Q: How does a binder grip a helical surface where greasy and aromatic side chains lie among charged ones? It has to cover the nonpolar parts without stranding polar groups away from water. The target is a bacterial YlbF family regulator, and the starting binder is a 92-residue minibinder.

Target: MTTLSPEIEQAARTLGQALRANPAVQAYLEAAQRVAADPEAADLEKQLYATYEALIARQQKGEQIPREEVEAFYALRDRFFSHPVVQERENALQPLKSLFLEAGVELSAPLGVDYTTLAQKG

Starting binder: SEDLERAVRLKDEFESLRRQLRRVRREGSDEDTEQRIFDLKLKALAVRRDAKRLLAAVASSDDDDDEDGIVVIIHFFAWYIPGMSFTDILRN

Modelled complex:
């Protein structure tokens, strides 16, 4: 059950449909599916996520991560991001950043939210 | 609007971490510099994780105030997608 007013809900659906139909979004979704379907890339991504989650937990407990483990993490990062299907996803992501920034500006202007300040300073 | 306040704090923390990263890269040139960059990147990844958790909680909330939830979502689109991608944190 939605708590959105009917007008806001319809506007959100219309925006979502337009974004999903955008060629840059479609290209990214297809590239993301190829990463998930590639056994090597998917396994590297799983390892990368599991490793950084463990490192975050240790840092939050006050541990300083030893240099050897930092170097191992960067080696894993380099293996992942050098994979051809991962590179395709990263290339497809770049146009999405502009698209979502533009959409956010148009969405926030009537609400008085300074979307460009939030996005540019991030 | 507790969720909005938390979203603003996460954004401010992330921007502070990015400023610190830029400063460390500009001024540092030794082995300790690389460790400091890693520590800051890891903190930025933690902020990203907390932002994802907040967004998921807002999206599933049975909240009586639709406008606050929408503002939190717009706030995240302003900085989360353009500035917090896993790649951007790890590569920049």
């Amino acid at each position: 059950m939605t708590t959105l007013s009917p007008e806001i809900e319809q506007a959100a659906r219309t925006l979502g449909q337009a974004l999903r139909a955008n060629p840059a979004v479609q290209a990214y979704l297809e590239a993301a599916q190829r990463v998930a379907a590639d056994p090597e890339a998917a396994d590297l991504e799983k390892q990368l996520y599991a490793t950084y989650e463990a490192l975050i937990a240790r840092q939050q407990k006050g541990e300083q991560i030893p240099r050897e483990e930092v170097e191992a993490f960067y080696a894993l990062r380099d293996r992942f991001f050098s994979h051809p299907v991962v590179q395709e996803r990263e290339n497809a992501l770049q146009p999405l950043k502009s698209l979502f920034l533009e959409a956010g500006v148009e969405l926030s202007a009537p609400l008085g939210v300074d979307y460009t300040t939030l996005a540019q300073k991030g | 609007s507790e969720d909005l306040e938390r979203a603003v704090r996460l954004k401010d923390e992330f921007e502070s971490l990015r400023r610190q990263l830029r400063r460390v890269r500009r001024e540092g040139s030794d082995e300790d510099t690389e460790q400091r960059i890693f520590d800051l990147k890891l903190k930025a990844l933690a902020v990203r994780r907390d932002a994802k958790r907040l967004l998921a909680a807002v999206a599933s909330s049975d909240d009586d105030d639709d406008e606050d939830g929408i503002v939190v979502i717009i706030h995240f689109f302003a900085w989360y997608i353009p500035g917090m991608s896993f790649t951007d944190i790890l590569r920049n």

A: We can compare each mutant with the baseline, meaning the best design so far. Edits are always in the binder. Every structure and binding effect here is computed, and none is measured.

Q: In binder helix 3, I70 rests on target L4, while D66 has no steady partner. Does D66E+I70Y bind more or less avidly than the baseline?

A: About equally, by prediction, so the baseline stays. Y70 keeps target L4 and reaches E9, which binder E66 also grazes. The added contact brings no evident benefit.

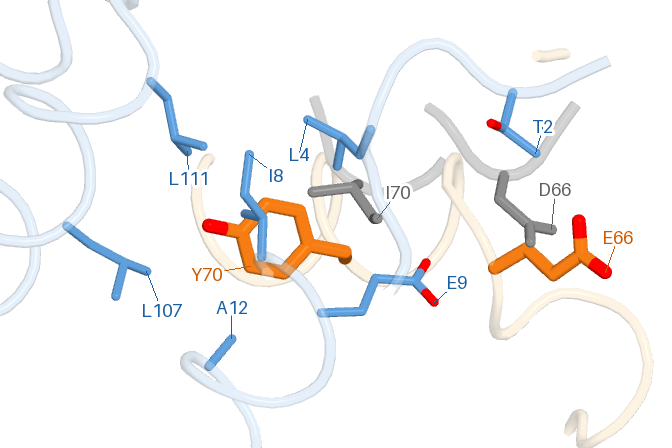
D66E+I70Y near target L4 and E9, with old side chains gray, new ones orange and target residues blue. Throughout, dashed lines are the polar contacts of just the one model drawn; only those that persist from model to model count as bonds in the text.

Q: F38, in binder helix 2, nestles among target I65, V70, F73 and Y74. Would you keep F38Y or drop it?

A: Drop it; predicted binding suffers greatly. The mutant has no reliable placement on the target. Tyrosine adds only a hydroxyl, which is probably costly to bury in this nonpolar pocket.

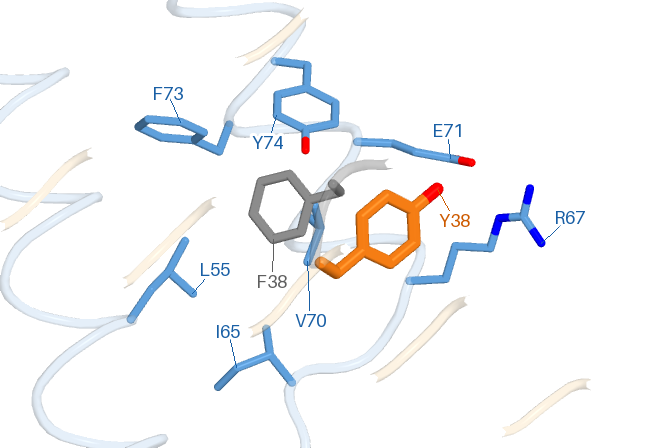
F38Y among target I65, V70, F73 and Y74.

Q: On the same helix, R49 forms a salt bridge with target E53. What happens with R49D?

A: Binding is expected to deteriorate, and no dependable bound arrangement emerges. Aspartate presumably replaces an attraction with repulsion between two acids.

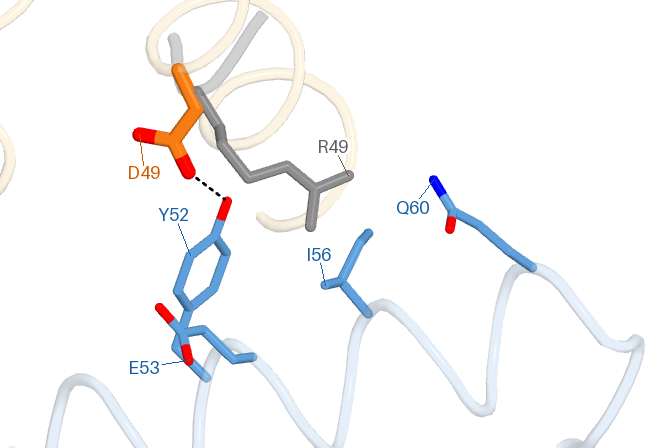
R49D beside target Y52, E53 and I56.

Q: F86, in binder helix 4, lies against target L48, Y49 and Y52. Would F86M bind less well than the baseline?

A: No, it is predicted to bind better, and it becomes the baseline. M86 keeps those partners and adds target F81, while binder P82 gains contact with target L101. A flexible nonpolar chain may fit this space better than a rigid ring.

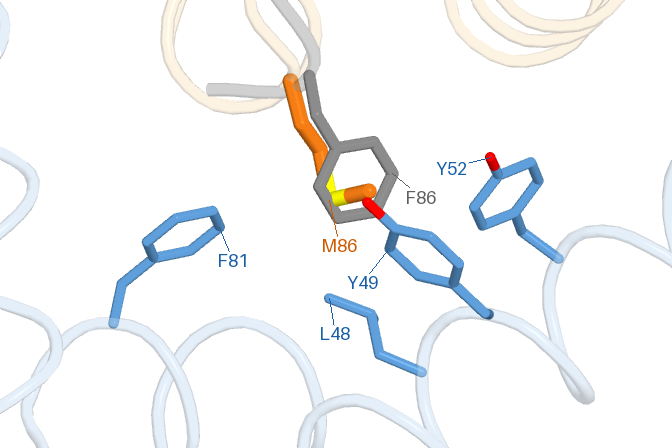
F86M among target L48, Y49, Y52 and F81.

Q: Binder L45, in helix 2, leans on target Y52. How does L45I stack up against the baseline?

A: Behind it in modelled binding. I45 touches target Y52 and I56, but binder M86 loses target L48. Branching closer to the backbone may disturb the neighboring fit, and it generally suits a helix less well.

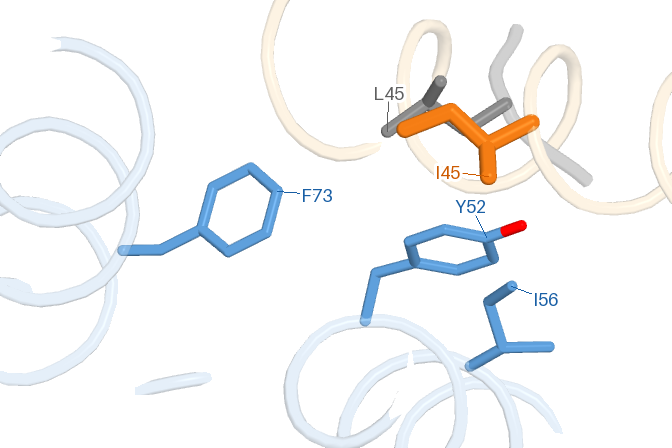
L45I near target Y52, I56 and F73.

Q: R48, also in binder helix 2, only brushes target Y49 and Y52. Is R48S a more or less avid binder?

A: The prediction is about equal, so the edit is left out. Serine has no lasting contact, and the binder shifts: its T87 gains target F81, while its A78 loses a backbone hydrogen bond to target Y115. These changes may offset each other.

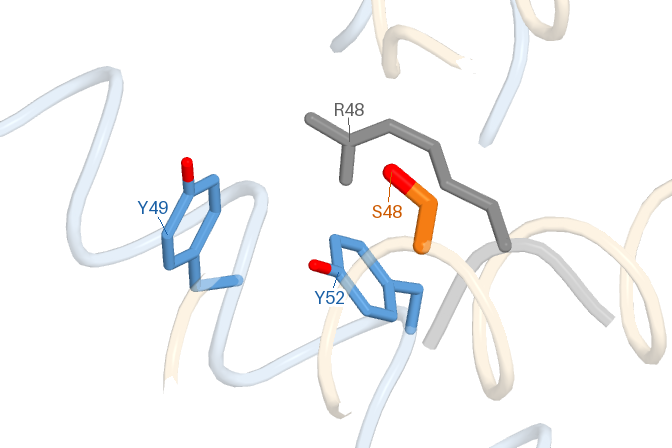
R48S beside target Y49 and Y52.

Q: Binder D12, in helix 1, has no regular partner, and loop residue D65 grazes target T2 and T3. Keep D12S+D65Y or drop it?

A: Either way; computed binding hardly shifts, and the baseline stands. S12 remains unengaged, Y65 skims target E9 and R13, and binder I70 loses target L4. These fringe contacts seem to count for little.

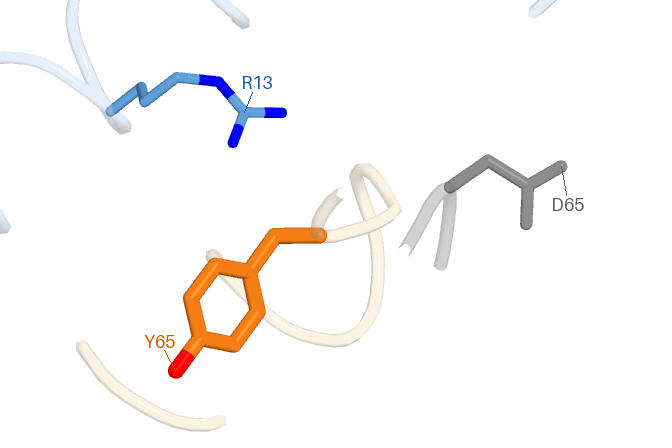
D65Y near target R13, with the old binder overlaid on the new pose.

Q: K41, in binder helix 2, sits close to the like charge of target R77. What happens when the binder carries K41Q?

A: Predicted binding improves, and the edit joins F86M in the baseline. Q41 hydrogen-bonds to target Y74, although binder T87 loses its packing against target E90. Neutral glutamine probably helps by removing repulsion while offering an amide to the tyrosine.

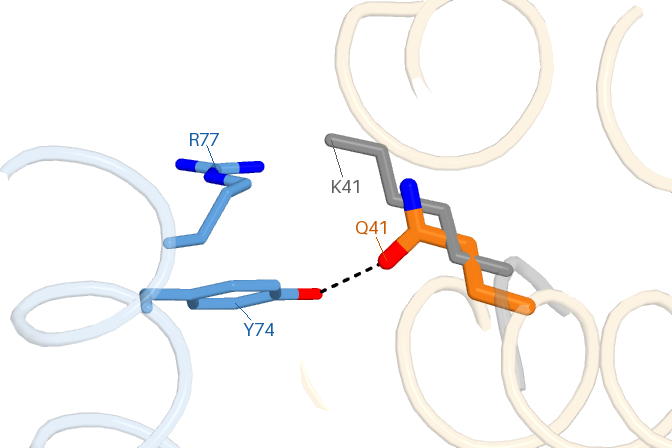
K41Q beside target Y74 and R77.

Q: Binder R49 pairs with target E53. L90, in binder helix 4, lies against target F73 and R77, with a backbone hydrogen bond to the latter. Would R49K+L90Y bind less well?

A: Yes, far less well in the prediction. K49 preserves the salt bridge. Y90 contacts target F73, R77 and F81 but lacks the backbone bond, and binder Q35 loses its hydrogen bond to the backbone of target I65. The bulkier ring may unsettle the fit, though this pair cannot separate the two edits.

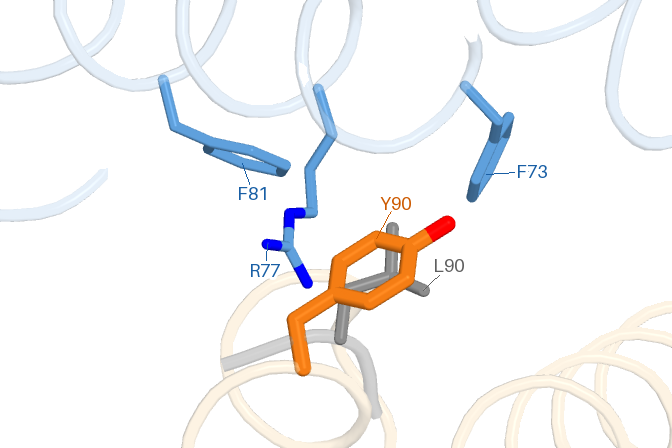
L90Y among target F73, R77 and F81.

Q: V71, in binder helix 3, touches target L4. Where does V71I stand against the baseline?

A: Roughly level in predicted binding, so valine stays. I71 has no steady partner, while binder F77 gains target L107, perhaps an even trade of nonpolar contacts.

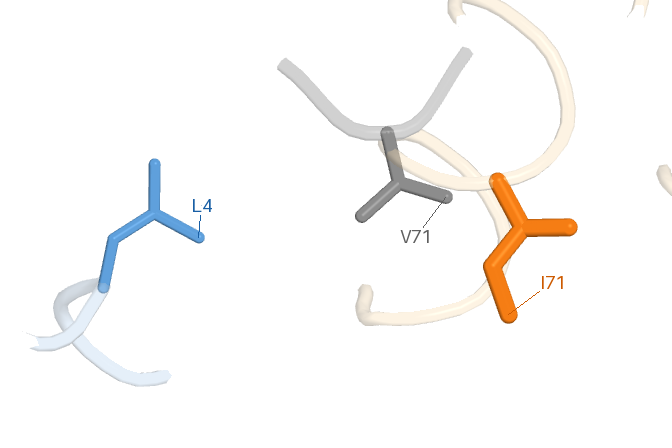
V71I near target L4.

Q: Binder L90 still lies against target F73 and R77. Does L90Q bind more or less avidly?

A: Much less avidly, as modelled. The binder moves, Q90 merely grazes target R77 and D78, and binder T87 loses its hydrogen bond to target E90. A polar amide is probably a poor substitute for leucine against an aromatic ring and arginine's hydrocarbon stem.

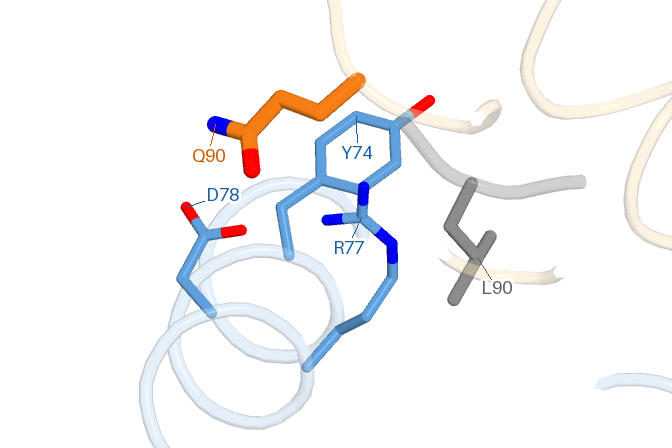
L90Q near target Y74, R77 and D78, with the old binder overlaid on the new pose.

Q: E15, in binder helix 1, has no persistent contact in this baseline. Would you keep E15Q?

A: It makes little difference to expected binding, so it is not carried forward. Q15 brushes target L118 and Q120, apparently too lightly to matter.

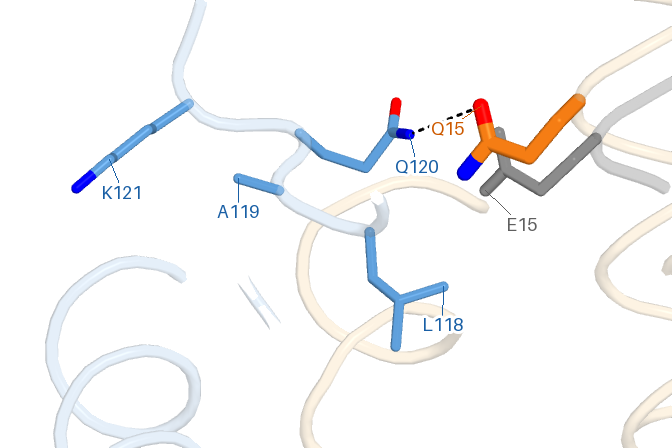
E15Q near target L118 and Q120.

Q: L42, in binder helix 2, tucks against target L55, I56 and Q59. What does L42K do to binding?

A: It deteriorates sharply in the prediction, with no trustworthy placement from which to read contacts. The likely cost is forcing a charge onto a largely nonpolar patch.

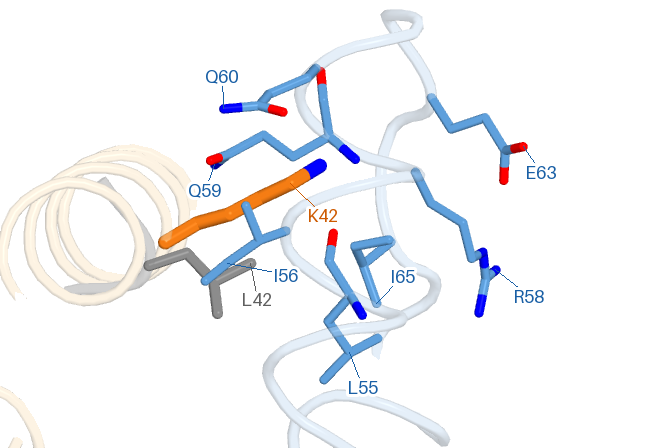
L42K near target L55, I56 and Q59, with the mutant overlaid on the earlier design's pose.

Q: Binder E34, in helix 2, skims target R67 and Y74, while V72, in binder helix 3, has no stable contact. Would E34L+V72G bind less well?

A: No, computed binding is better, and both edits enter the baseline. L34 only grazes target Y74 and G72 remains unengaged, but the binder repositions and its N92 gains a hydrogen bond to target R77. That may contribute. The edited residues' own contacts do not explain the gain, and neither edit can be credited alone.

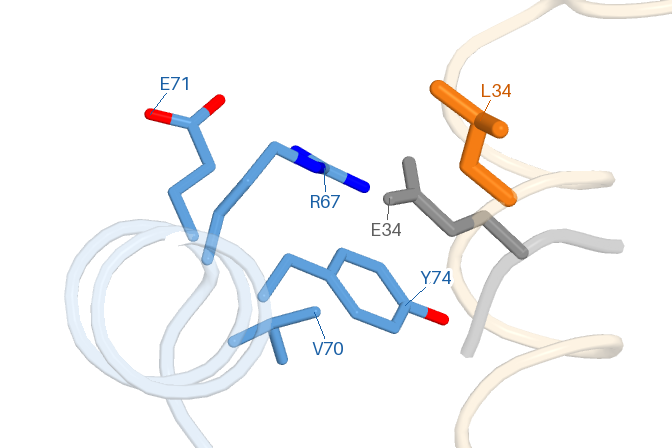
E34L near target R67, V70, E71 and Y74.

Q: In this baseline, binder L90 retains target F73 and its backbone bond to target R77. How does L90Y alone compare?

A: It falls behind in predicted binding. Y90 rests only on target R77, which loses its hydrogen bonds with both this position and binder N92. Tyrosine is therefore unfavorable without R49K, possibly because of its shape. Since the baseline has changed, the share of R49K in the earlier loss remains uncertain.

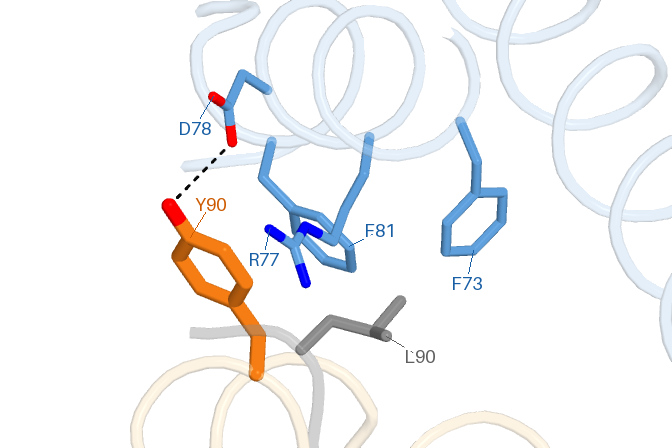
L90Y beside target F73, R77, D78 and F81.

Q: Binder Q35, in helix 2, hydrogen-bonds to the backbone of target I65, and binder L90 holds target F73 and R77. Is Q35R+L90P more or less avid?

A: Far less avid, by computation. R35 keeps the bond and adds target Q64, but P90 scarcely reaches target R77. The binder shifts, bringing its F77 and I81 onto target F100, while its M86 loses target Y49 and Y52 and its T87 loses the bond to target E90. Proline plausibly distorts helix 4, though its effect is not isolated.

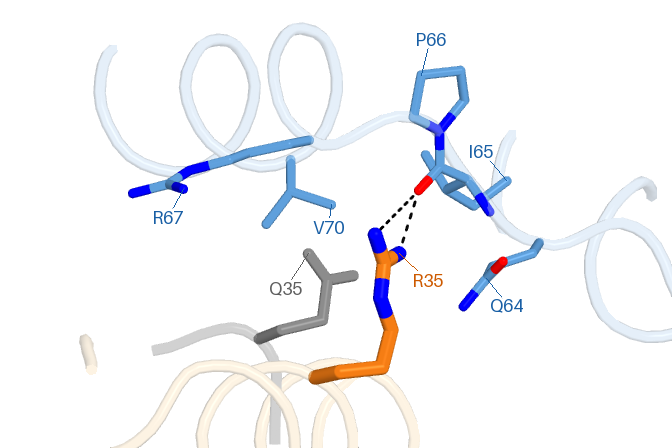
Q35R near target Q64, I65 and R67.

Q: W79, in binder helix 3, lightly touches target Y115. Keep W79I or drop it?

A: Either would do; predicted binding is about unchanged, and tryptophan stays. The binder shifts and I79 grazes target A119, suggesting that the large ring is no anchor.

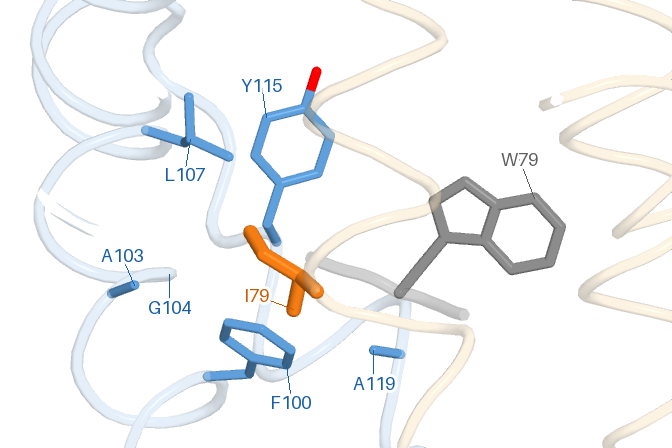
W79I near target F100, Y115 and A119, with the old binder overlaid on the new pose.

Q: On that helix, binder E67 just reaches target R13. What happens with E67D?

A: Binding is expected to stay level, leaving the baseline as it is. D67 lies against target E9 despite their like charges. Surrounding water may soften the repulsion.

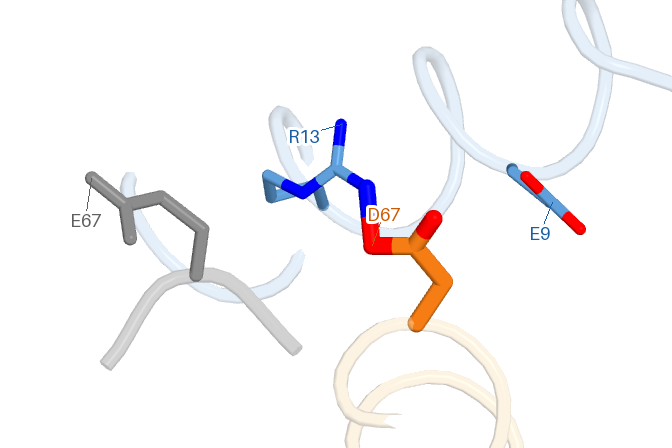
E67D near target E9 and R13, with the old binder overlaid on the new pose.

Q: Binder A78, also in helix 3, makes glancing contact with target F100. Would A78V bind less well?

A: No, about as well in the prediction, so alanine remains. The binder shifts, V78 brushes target Y115, and binder F77 settles onto target F100. The larger side chain apparently finds no pocket worth filling.

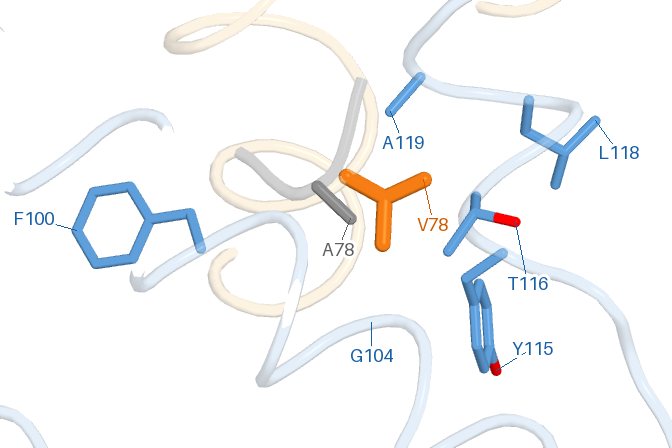
A78V near target F100 and Y115.

Q: Which design comes out best overall?

A: The one carrying E34L+K41Q+V72G+F86M. It is predicted to bind far better than the start, with a confidently modelled interface.

Final binder: SEDLERAVRLKDEFESLRRQLRRVRREGSDEDTLQRIFDLQLKALAVRRDAKRLLAAVASSDDDDDEDGIVGIIHFFAWYIPGMSMTDILRN

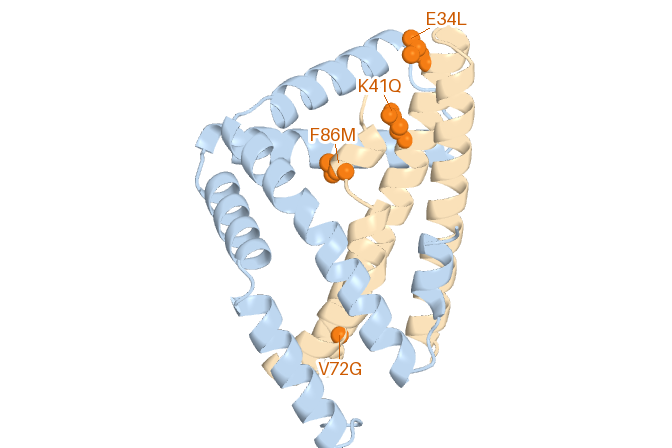
The whole final complex, with the target pale blue, the binder pale orange and side chains that differ from the start as orange spheres.

Q: What does this target want from a binder?

A: The predictions favor a grip built mainly on binder helices 2 and 4. Helix 2 needs well-fitted nonpolar side chains: F38 in the pocket around target V70 and F73, L42 against target L55 and I56, and L45 on target Y52. Polar partners surround them, with neutral Q41 bonding to target Y74, positive R49 pairing with target E53, and Q35 reaching the backbone of target I65.

On helix 4, they favor flexible, nonpolar M86 among target L48, Y49, Y52 and F81, and leucine at 90 against target F73 and R77. Binder T87, D88 and the nearby N92 add polar links to target E90, K97 and R77, respectively. E34L+V72G is supported only as a pair, and the other edits in helices 1 and 3 make little predicted difference.

In the binder, the predictions argue against a hydroxyl on the ring at 38, lysine at 41 or 42, isoleucine at 45, aspartate at 49, and tyrosine, glutamine or probably proline at 90.